The target was the Lj965 prophage protein from unclassified Bacillota.

Target sequence: MLTQSEADALIAVPKRMLEPSLIELPSRGQRKCYPAKSADGRSDFLFDVRVSGVKVSNRTCQERVHVSEVLLRLDMDGPPHDNPDGQEIIGPHLHVYREGFAARWAYPVPAEILRYGHLLPDIFYGFLEYCNVIDIPSIQGGLPI

Starting minibinder: MDDFDYRAAFEDYARRREENPGEFFPGAWDSYDRLEELRSPAAIDFVLDLLDELGLTKAPGQLFADDLRNLRRWIAR

Predicted complex (target, then binder):
């Protein structure tokens, strides 16, 4: 369980991917996990990418710290989400860690995540940049879509 | 309902989590993928009841239960 100030600091801290040369994204119906470490070496992160087997535009990008704590999760073209206060968020959204709620709070996707385009490699690059990953390796899609 | 043994998967997750608190449960996304393909509200309700029975619908596991509820609303009836 993270305090909010711990979570905010972990979201902001510079990180490097452990595999520095190439990120190969999952194909339809698959998921992959990419390890990273904070630049100061103190914290271990995992980045997840999932592509729905049912609807390939339904993609998830996720940042975890300490193996299991979800800090951020981006849902593209998935189901609408009900926030803990009952508000429905329709369309693409970003889950953000809130102390006491895990990543159950979601908001419209920040525009900067989508600045490189809407194909999965573009989205994941924008997501990694949003999570302050530095020296981002080349990213290749697992599917031609 | 399909032939995926949701109870076995989530009982295994509950045990692994108790032994290794940081363990990621990849079976949760496998279960979501199968439920998404199946599009059965009854199957989703079964898994939600199972998660509640096993104590997996409270923080920190609440996000997956939210995902299932959202999926249930999304599929048409």
């Amino acid at each position: 369980m993270l305090t909010q100030s711990e979570a905010d600091a972990l979201i902001a801290v510079p990180k490097r991917m452990l595999e520095p040369s190439l990120i190969e994204l999952p194909s339809r119906g698959q998921r992959k996990c990419y390890p990273a470490k904070s630049a100061d070496g103190r914290s271990d992160f995992l980045f997840d990418v999932r592509v729905s087997g049912v609807k390939v535009s339904n993609r998830t990008c996720q940042e975890r710290v300490h193996v299991s704590e979800v800090l951020l999760r981006l849902d593209m073209d998935g189901p609408p989400h009900d926030n803990p206060d009952g508000q429905e968020i329709i369309g693409p959204h970003l889950h953000v860690y809130r102390e006491g709620f895990a990543a159950r709070w979601a908001y419209p996707v920040p525009a900067e995540i989508l600045r490189y385009g809407h194909l999965l490699p573009d989205i994941f690059y924008g997501f990694l940049e949003y999570c302050n990953v530095i020296d981002i390796p080349s990213i290749q899609g697992g599917l031609p879509i | 309902m399909d032939d995926f043994d949701y109870r076995a998967a989530f009982e295994d997750y509950a045990r692994r989590r108790e032994e290794n608190p940081g363990e990621f449960f990849p079976g949760a996304w496998d279960s979501y993928d199968r439920l998404e393909e199946l599009r059965s509200p009854a199957a989703i309700d079964f898994v939600l009841d199972l998660l509640d029975e096993l104590g997996l619908t409270k923080a920190p596991g609440q996000l997956f239960a939210d995902d299932l509820r959202n999926l249930r609303r999304w599929i048409a009836r």

All structures and binding effects described here were computed rather than measured.

## Variant 1: W29Q and W74V

Under W29Q and W74V, the predicted affinity moved downward. Binder Trp29, on helix 2, had lain against target Arg31, Arg50 and Thr60, while binder Trp74, on helix 4, had covered target Gly78, Pro79 and Pro80. The variant could not be placed reliably, so lost packing was only a possible cause, and neither mutation could be singled out. The starting design was retained.

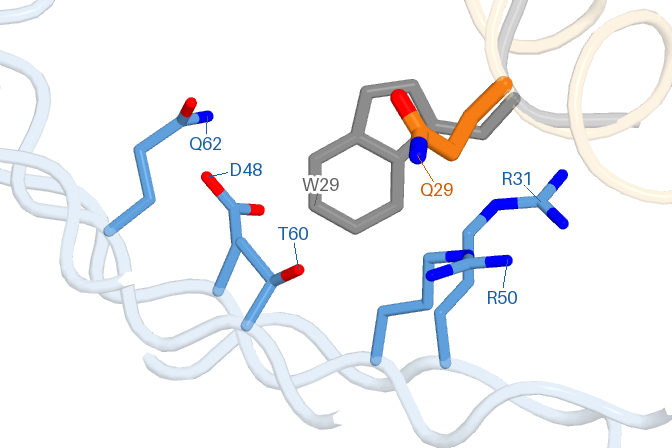
W29Q laid onto the earlier pose, with the old side chain gray, the new one orange, and target Arg31, Arg50, Thr60 and their neighbours blue. The close-ups each come from a single predicted structure, whose polar contacts are dashed; only those that persist from model to model count as bonds in the text.

## Variant 2: Y32D and N70S

With Y32D and N70S, the binder's modelled hold loosened sharply, and both were dropped. Binder Tyr32 had rested on target Arg50, and binder Asn70 had hydrogen-bonded to target His81. Shorter side chains might have missed these partners, but the new pose was too uncertain to tell.

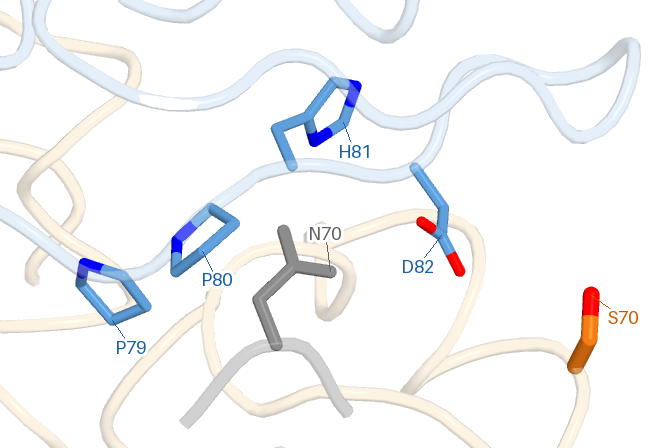
N70S laid onto the earlier pose, beside target Pro79, Pro80, His81 and Asp82.

## Variant 3: N70D

The N70D mutation helped predicted binding and was carried forward. Binder Asp70 kept the hydrogen bond to target His81, packed against that residue, and also hydrogen-bonded to the backbone of target Asp82. Binder Asp66 settled against the same histidine. A carboxylate accepts hydrogen bonds more strongly than an amide, which probably suited this site.

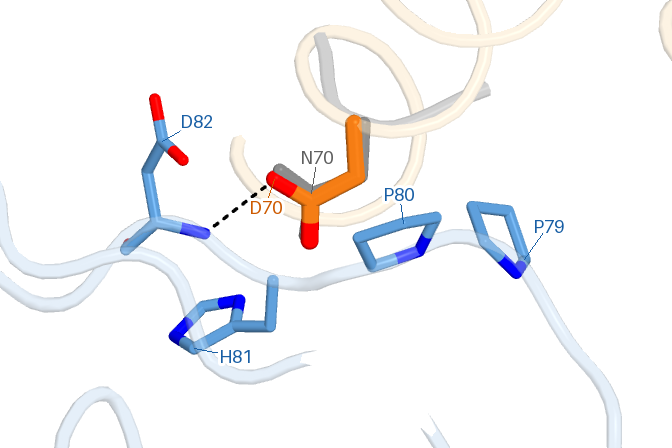
N70D beside target Pro79, Pro80, His81 and Asp82.

## Variant 4: W74E

Compared with the best design so far, the computed outcome for W74E was a wash. The glutamate still touched target Pro79 but gave up the tryptophan's contacts with target Gly78 and Pro80, suggesting that the large ring contributed little overall. The mutation was not adopted here.

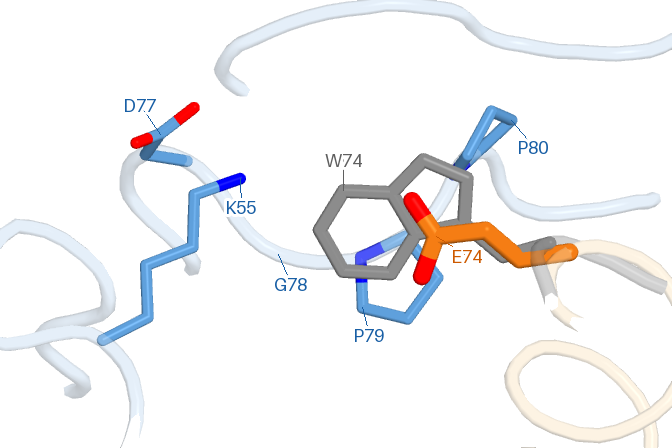
W74E near target Gly78, Pro79 and Pro80.

## Variant 5: F24W and W74R

With F24W and W74R in place, the design was expected to bind worse, and the pair was set aside. Binder Trp24 lay against target Arg64 as the phenylalanine had, while binder Arg74 retained only target Pro79 from the old patch. Elsewhere, binder Tyr32 lost its packing on target Arg50, and binder Glu36 lost its bonds to target Arg50 and Ser52. These indirect changes may explain the decline.

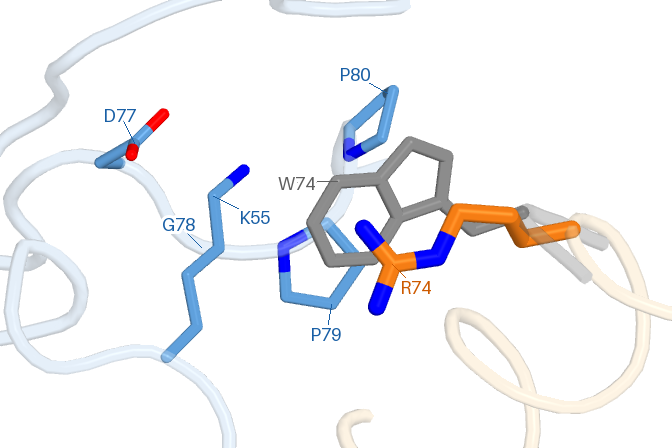
W74R near target Lys55, Gly78, Pro79 and Pro80.

## Variant 6: R73Y

Introduced into the binder, R73Y was a major setback for predicted binding and was rejected. Binder Arg73 had packed against target Asp82 and formed a salt bridge with it, whereas the neutral tyrosine merely grazed target Glu88. Binder Asp70 also lost its backbone hydrogen bond to target Asp82. This acidic patch appeared to need a long, positively charged partner.

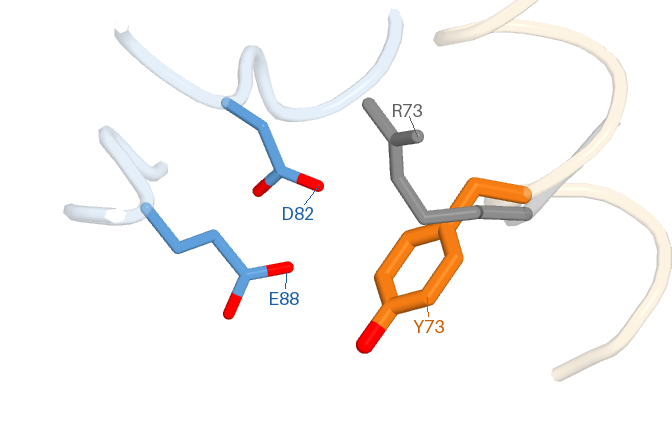
R73Y with target Asp82 and Glu88.

## Variant 7: L63W and R73A

Under L63W and R73A, the computed affinity fell steeply, and neither was kept. Binder Leu63 had nestled against the target's Arg73 and Ala103, where tryptophan may have been too bulky. Alanine could not replace the salt bridge from the binder's own Arg73 to target Asp82. No dependable pose emerged to check either explanation.

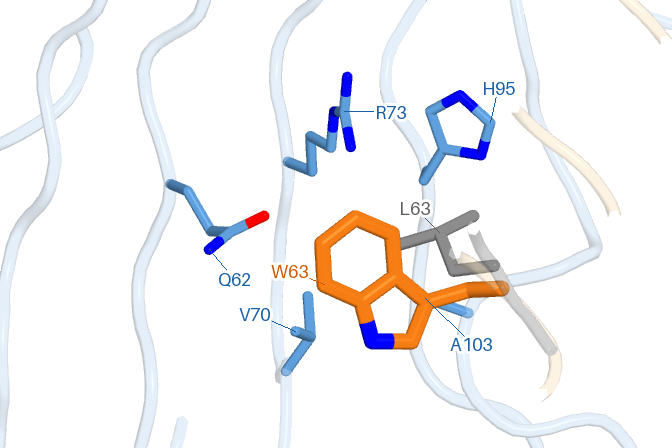
L63W among target Val70, Arg73, His95 and Ala103.

## Variant 8: L63N

With L63N, the predicted hold on the target loosened, so leucine stayed. Asparagine made no lasting contact in place of the leucine's packing on target Arg73 and Ala103, and binder Asp66 came away from target His81. Since asparagine and leucine are similar in size, the site seemed to prefer a nonpolar surface.

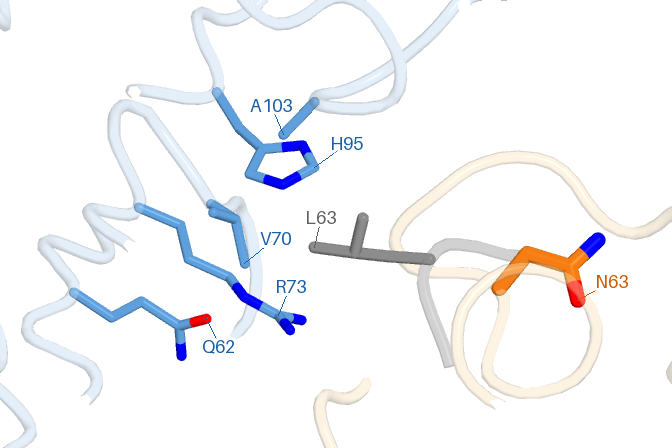
L63N among target Val70, Arg73, His95 and Ala103.

## Variant 9: L63E and R73N

The L63E and R73N mutations badly hurt modelled binding and were discarded. Binder Glu63 lost the leucine's packing and found no stable partner, even with target Arg73 nearby. Binder Asn73 reached target Asp82, but with a hydrogen bond in place of the salt bridge. Both changes probably contributed.

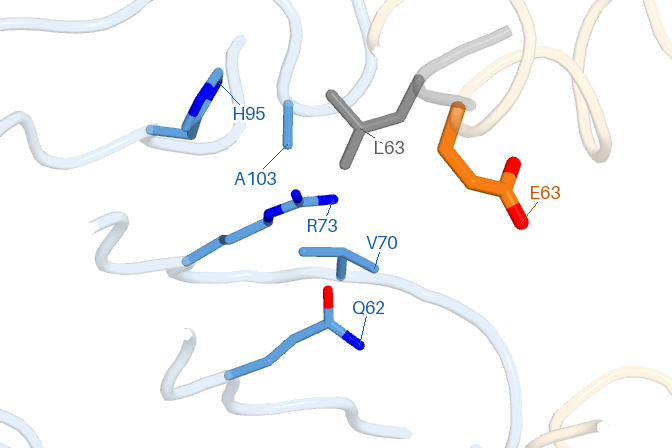
L63E near target Gln62, Val70, Arg73 and Ala103.

## Variant 10: D33Y and E37F

Against the best design so far, D33Y with E37F was a predicted loss and went no further. Binder Asp33 had formed a salt bridge with target Arg50, and binder Glu37 had leaned on target Val54. Neither aromatic replacement engaged the target consistently, and the binder shifted, perhaps because the charge pair had helped position helix 2.

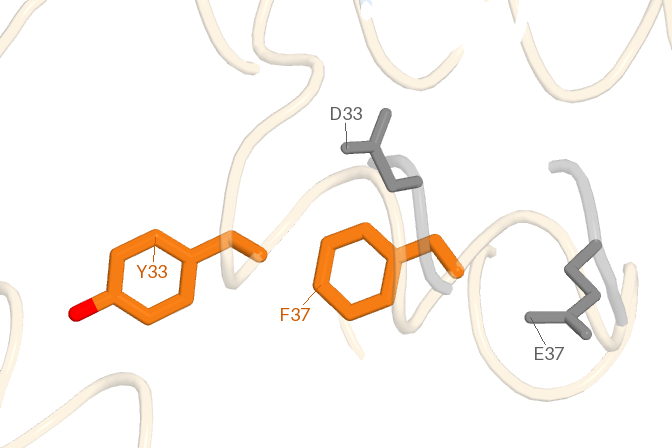
D33Y and E37F, with the old binder laid onto the new pose and no target residue close enough to draw.

## Variant 11: L50I and D70N

With L50I and D70N in place, the design was expected to bind far worse, and both were rejected. Binder position 50, on helix 3, had no persistent target contact with either residue. Binder Asn70 kept the hydrogen bond to target His81 but surrendered the packing there and the bond to the target Asp82 backbone. That mirrored variant 3, although isoleucine may also have disturbed the binder's fold.

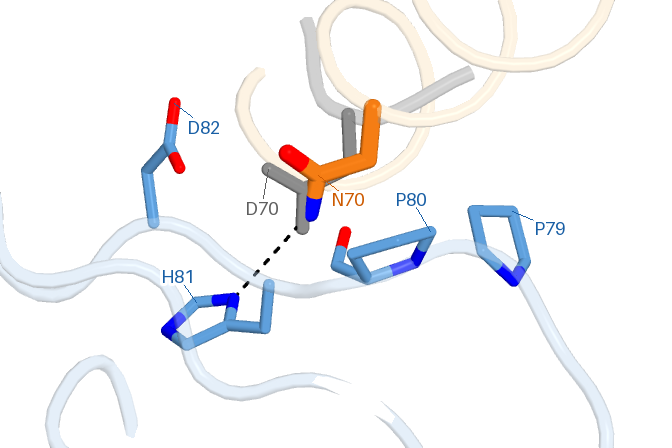
D70N beside target Pro79, Pro80, His81 and Asp82.

## Variant 12: P60A and D66S

Introduced together, P60A and D66S improved predicted binding and joined N70D in the best design so far. Binder Ala60 only brushed target Ser68, as the proline had. Binder Ser66 still lay against target Arg104, though without the aspartate's salt bridge or its contact with target His81. Meanwhile, binder Phe25 gained packing on target Arg64 and Val70, and binder Gln62 picked up a hydrogen bond to target Arg104. The helices may have seated better, but the credit could not be divided between the mutations.

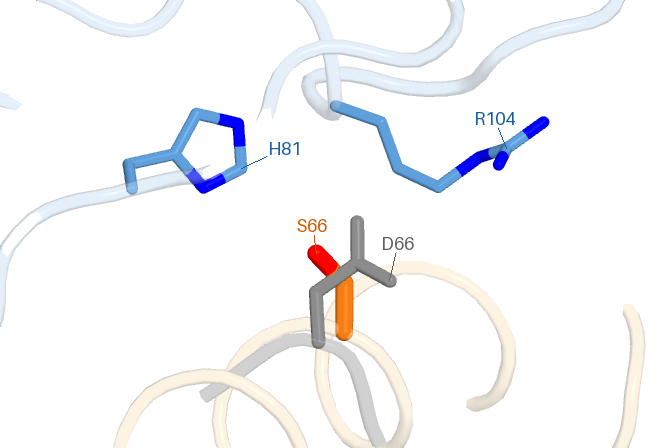
D66S with target His81 and Arg104.

## Variant 13: E37M and L63H

Under E37M and L63H, the modelled affinity dropped markedly, and neither was retained. Binder Met37 met target Val54 more fully than the glutamate had. However, binder Leu63 had by now been contacting target Val70, Arg73, Ala103 and Arg104, and histidine kept only the alanine. Binder Phe25 also lost its new packing. Disruption around target Val70 was a likely cause.

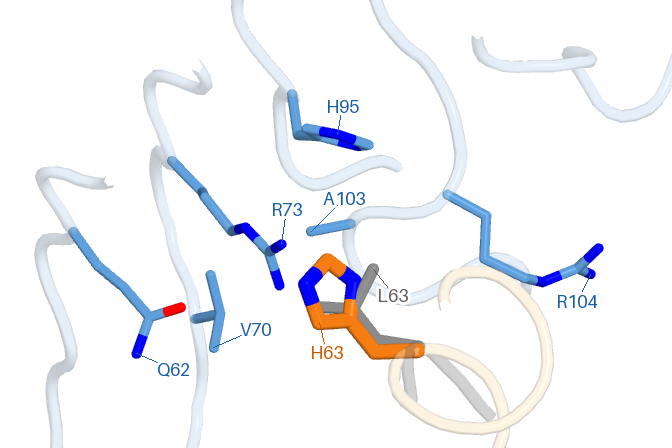
L63H among target Val70, Arg73, Ala103 and Arg104.

## Variant 14: E36Y and L71E

With E36Y and L71E, the computed hold loosened greatly, and the pair was dropped. Binder Tyr36 stayed against target Val54 but lacked the glutamate's salt bridge to target Arg50 and hydrogen bonds to target Ser52 and Asn58. Binder Phe25 also left target Arg64 and Val70. Binder position 71 only skimmed target Pro79 before and after, so any harm from its new charge may have arisen within the binder.

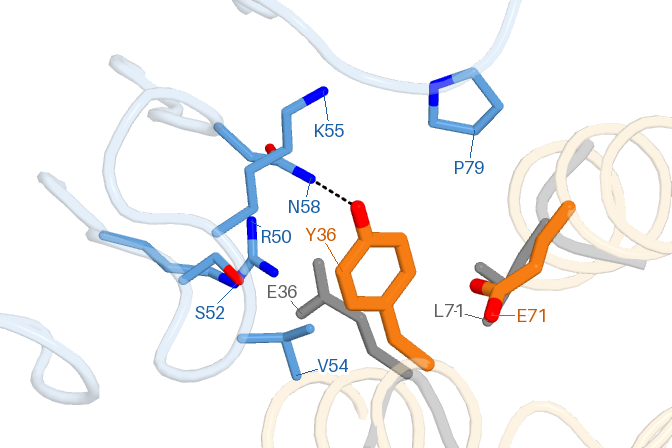
E36Y and L71E with target Arg50, Ser52, Val54, Asn58 and Pro79.

## Variant 15: G27V and W74E

The G27V and W74E mutations helped predicted binding and were both carried forward. Binder Val27, like the glycine, had no regular target partner, and binder Glu74 again kept only target Pro79. Binder Trp29 gained packing on target Gln62, and binder Asp70 on target Pro79, although some helix 2 contacts with target Arg31 and Arg50 disappeared.

W74E alone had been neutral in an earlier background, which hinted that valine mattered, perhaps by restricting a flexible backbone. The contacts alone did not explain the gain.

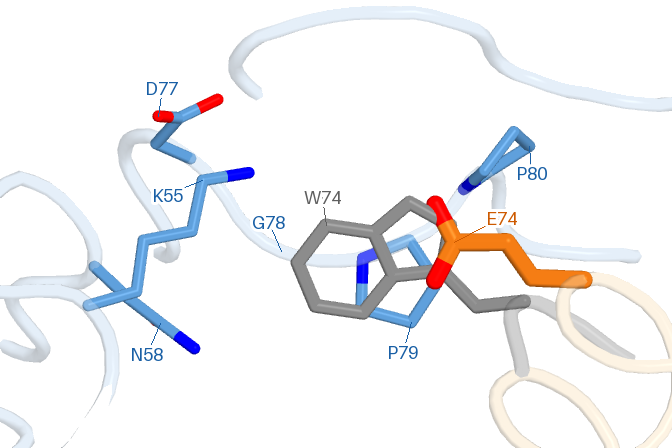
W74E near target Lys55, Asn58, Gly78, Pro79 and Pro80.

## Variant 16: F25H

Relative to the best design so far, the predicted outcome for F25H was a wash, and phenylalanine stayed. Binder Phe25 had spanned target Gln62, Arg64, Ser68 and Val70. Histidine kept the packing on the arginine and hydrogen-bonded to the serine's backbone, while binder Tyr32 and Glu36 recovered their contacts with target Arg50. These gains apparently offset the lost packing.

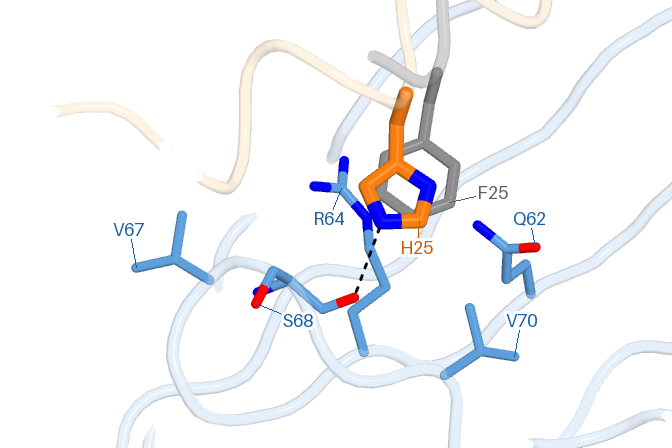
F25H among target Gln62, Arg64, Ser68 and Val70.

## The final design and what the target favored

The overall best was variant 15, which carried G27V, P60A, D66S, N70D and W74E. It was predicted to bind far better than the start, with a confidently modelled interface.

Final sequence: MDDFDYRAAFEDYARRREENPGEFFPVAWDSYDRLEELRSPAAIDFVLDLLDELGLTKAAGQLFASDLRDLRREIAR

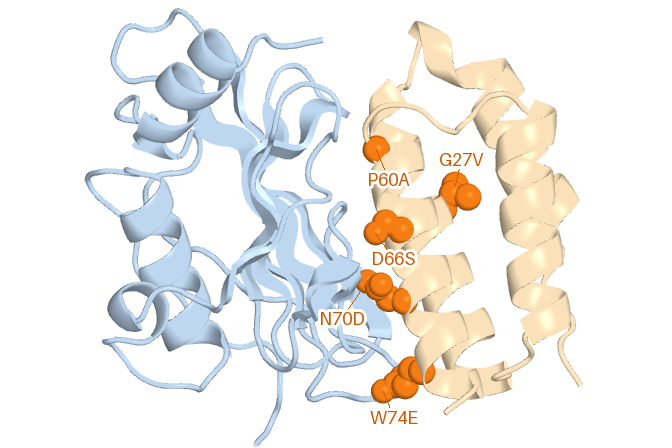
The final complex, with the target pale blue, the binder pale orange, and side chains that differ from the start as orange spheres.

On binder helix 4, the predictions favored leucine at 63 against target Val70, Arg73 and Ala103, aspartate at 70 for target His81 and the Asp82 backbone, and arginine at 73 to pair with target Asp82. Single mutations supported each of these choices. Binder position 74 did not need a large ring, and serine served at 66 when accompanied by alanine at 60.

On helix 2, the predictions favored aromatic and acidic side chains facing the target's arginine-rich strands. Binder Phe25 covered target Arg64 and Val70, though histidine did about as well, and binder Trp29 lay across target Arg31 and Arg50. Binder Asp30 and Asp33 paired with those last two arginines, while binder Glu36 hydrogen-bonded to target Ser52. The evidence here was less direct, because binder positions 29, 33 and 36 changed only in double mutants and 30 was never varied.

The predictions argued against polar or bulky replacements for binder Leu63, removal of the charge at binder positions 70 or 73, and, more tentatively, aromatic rings in place of the helix 2 acids.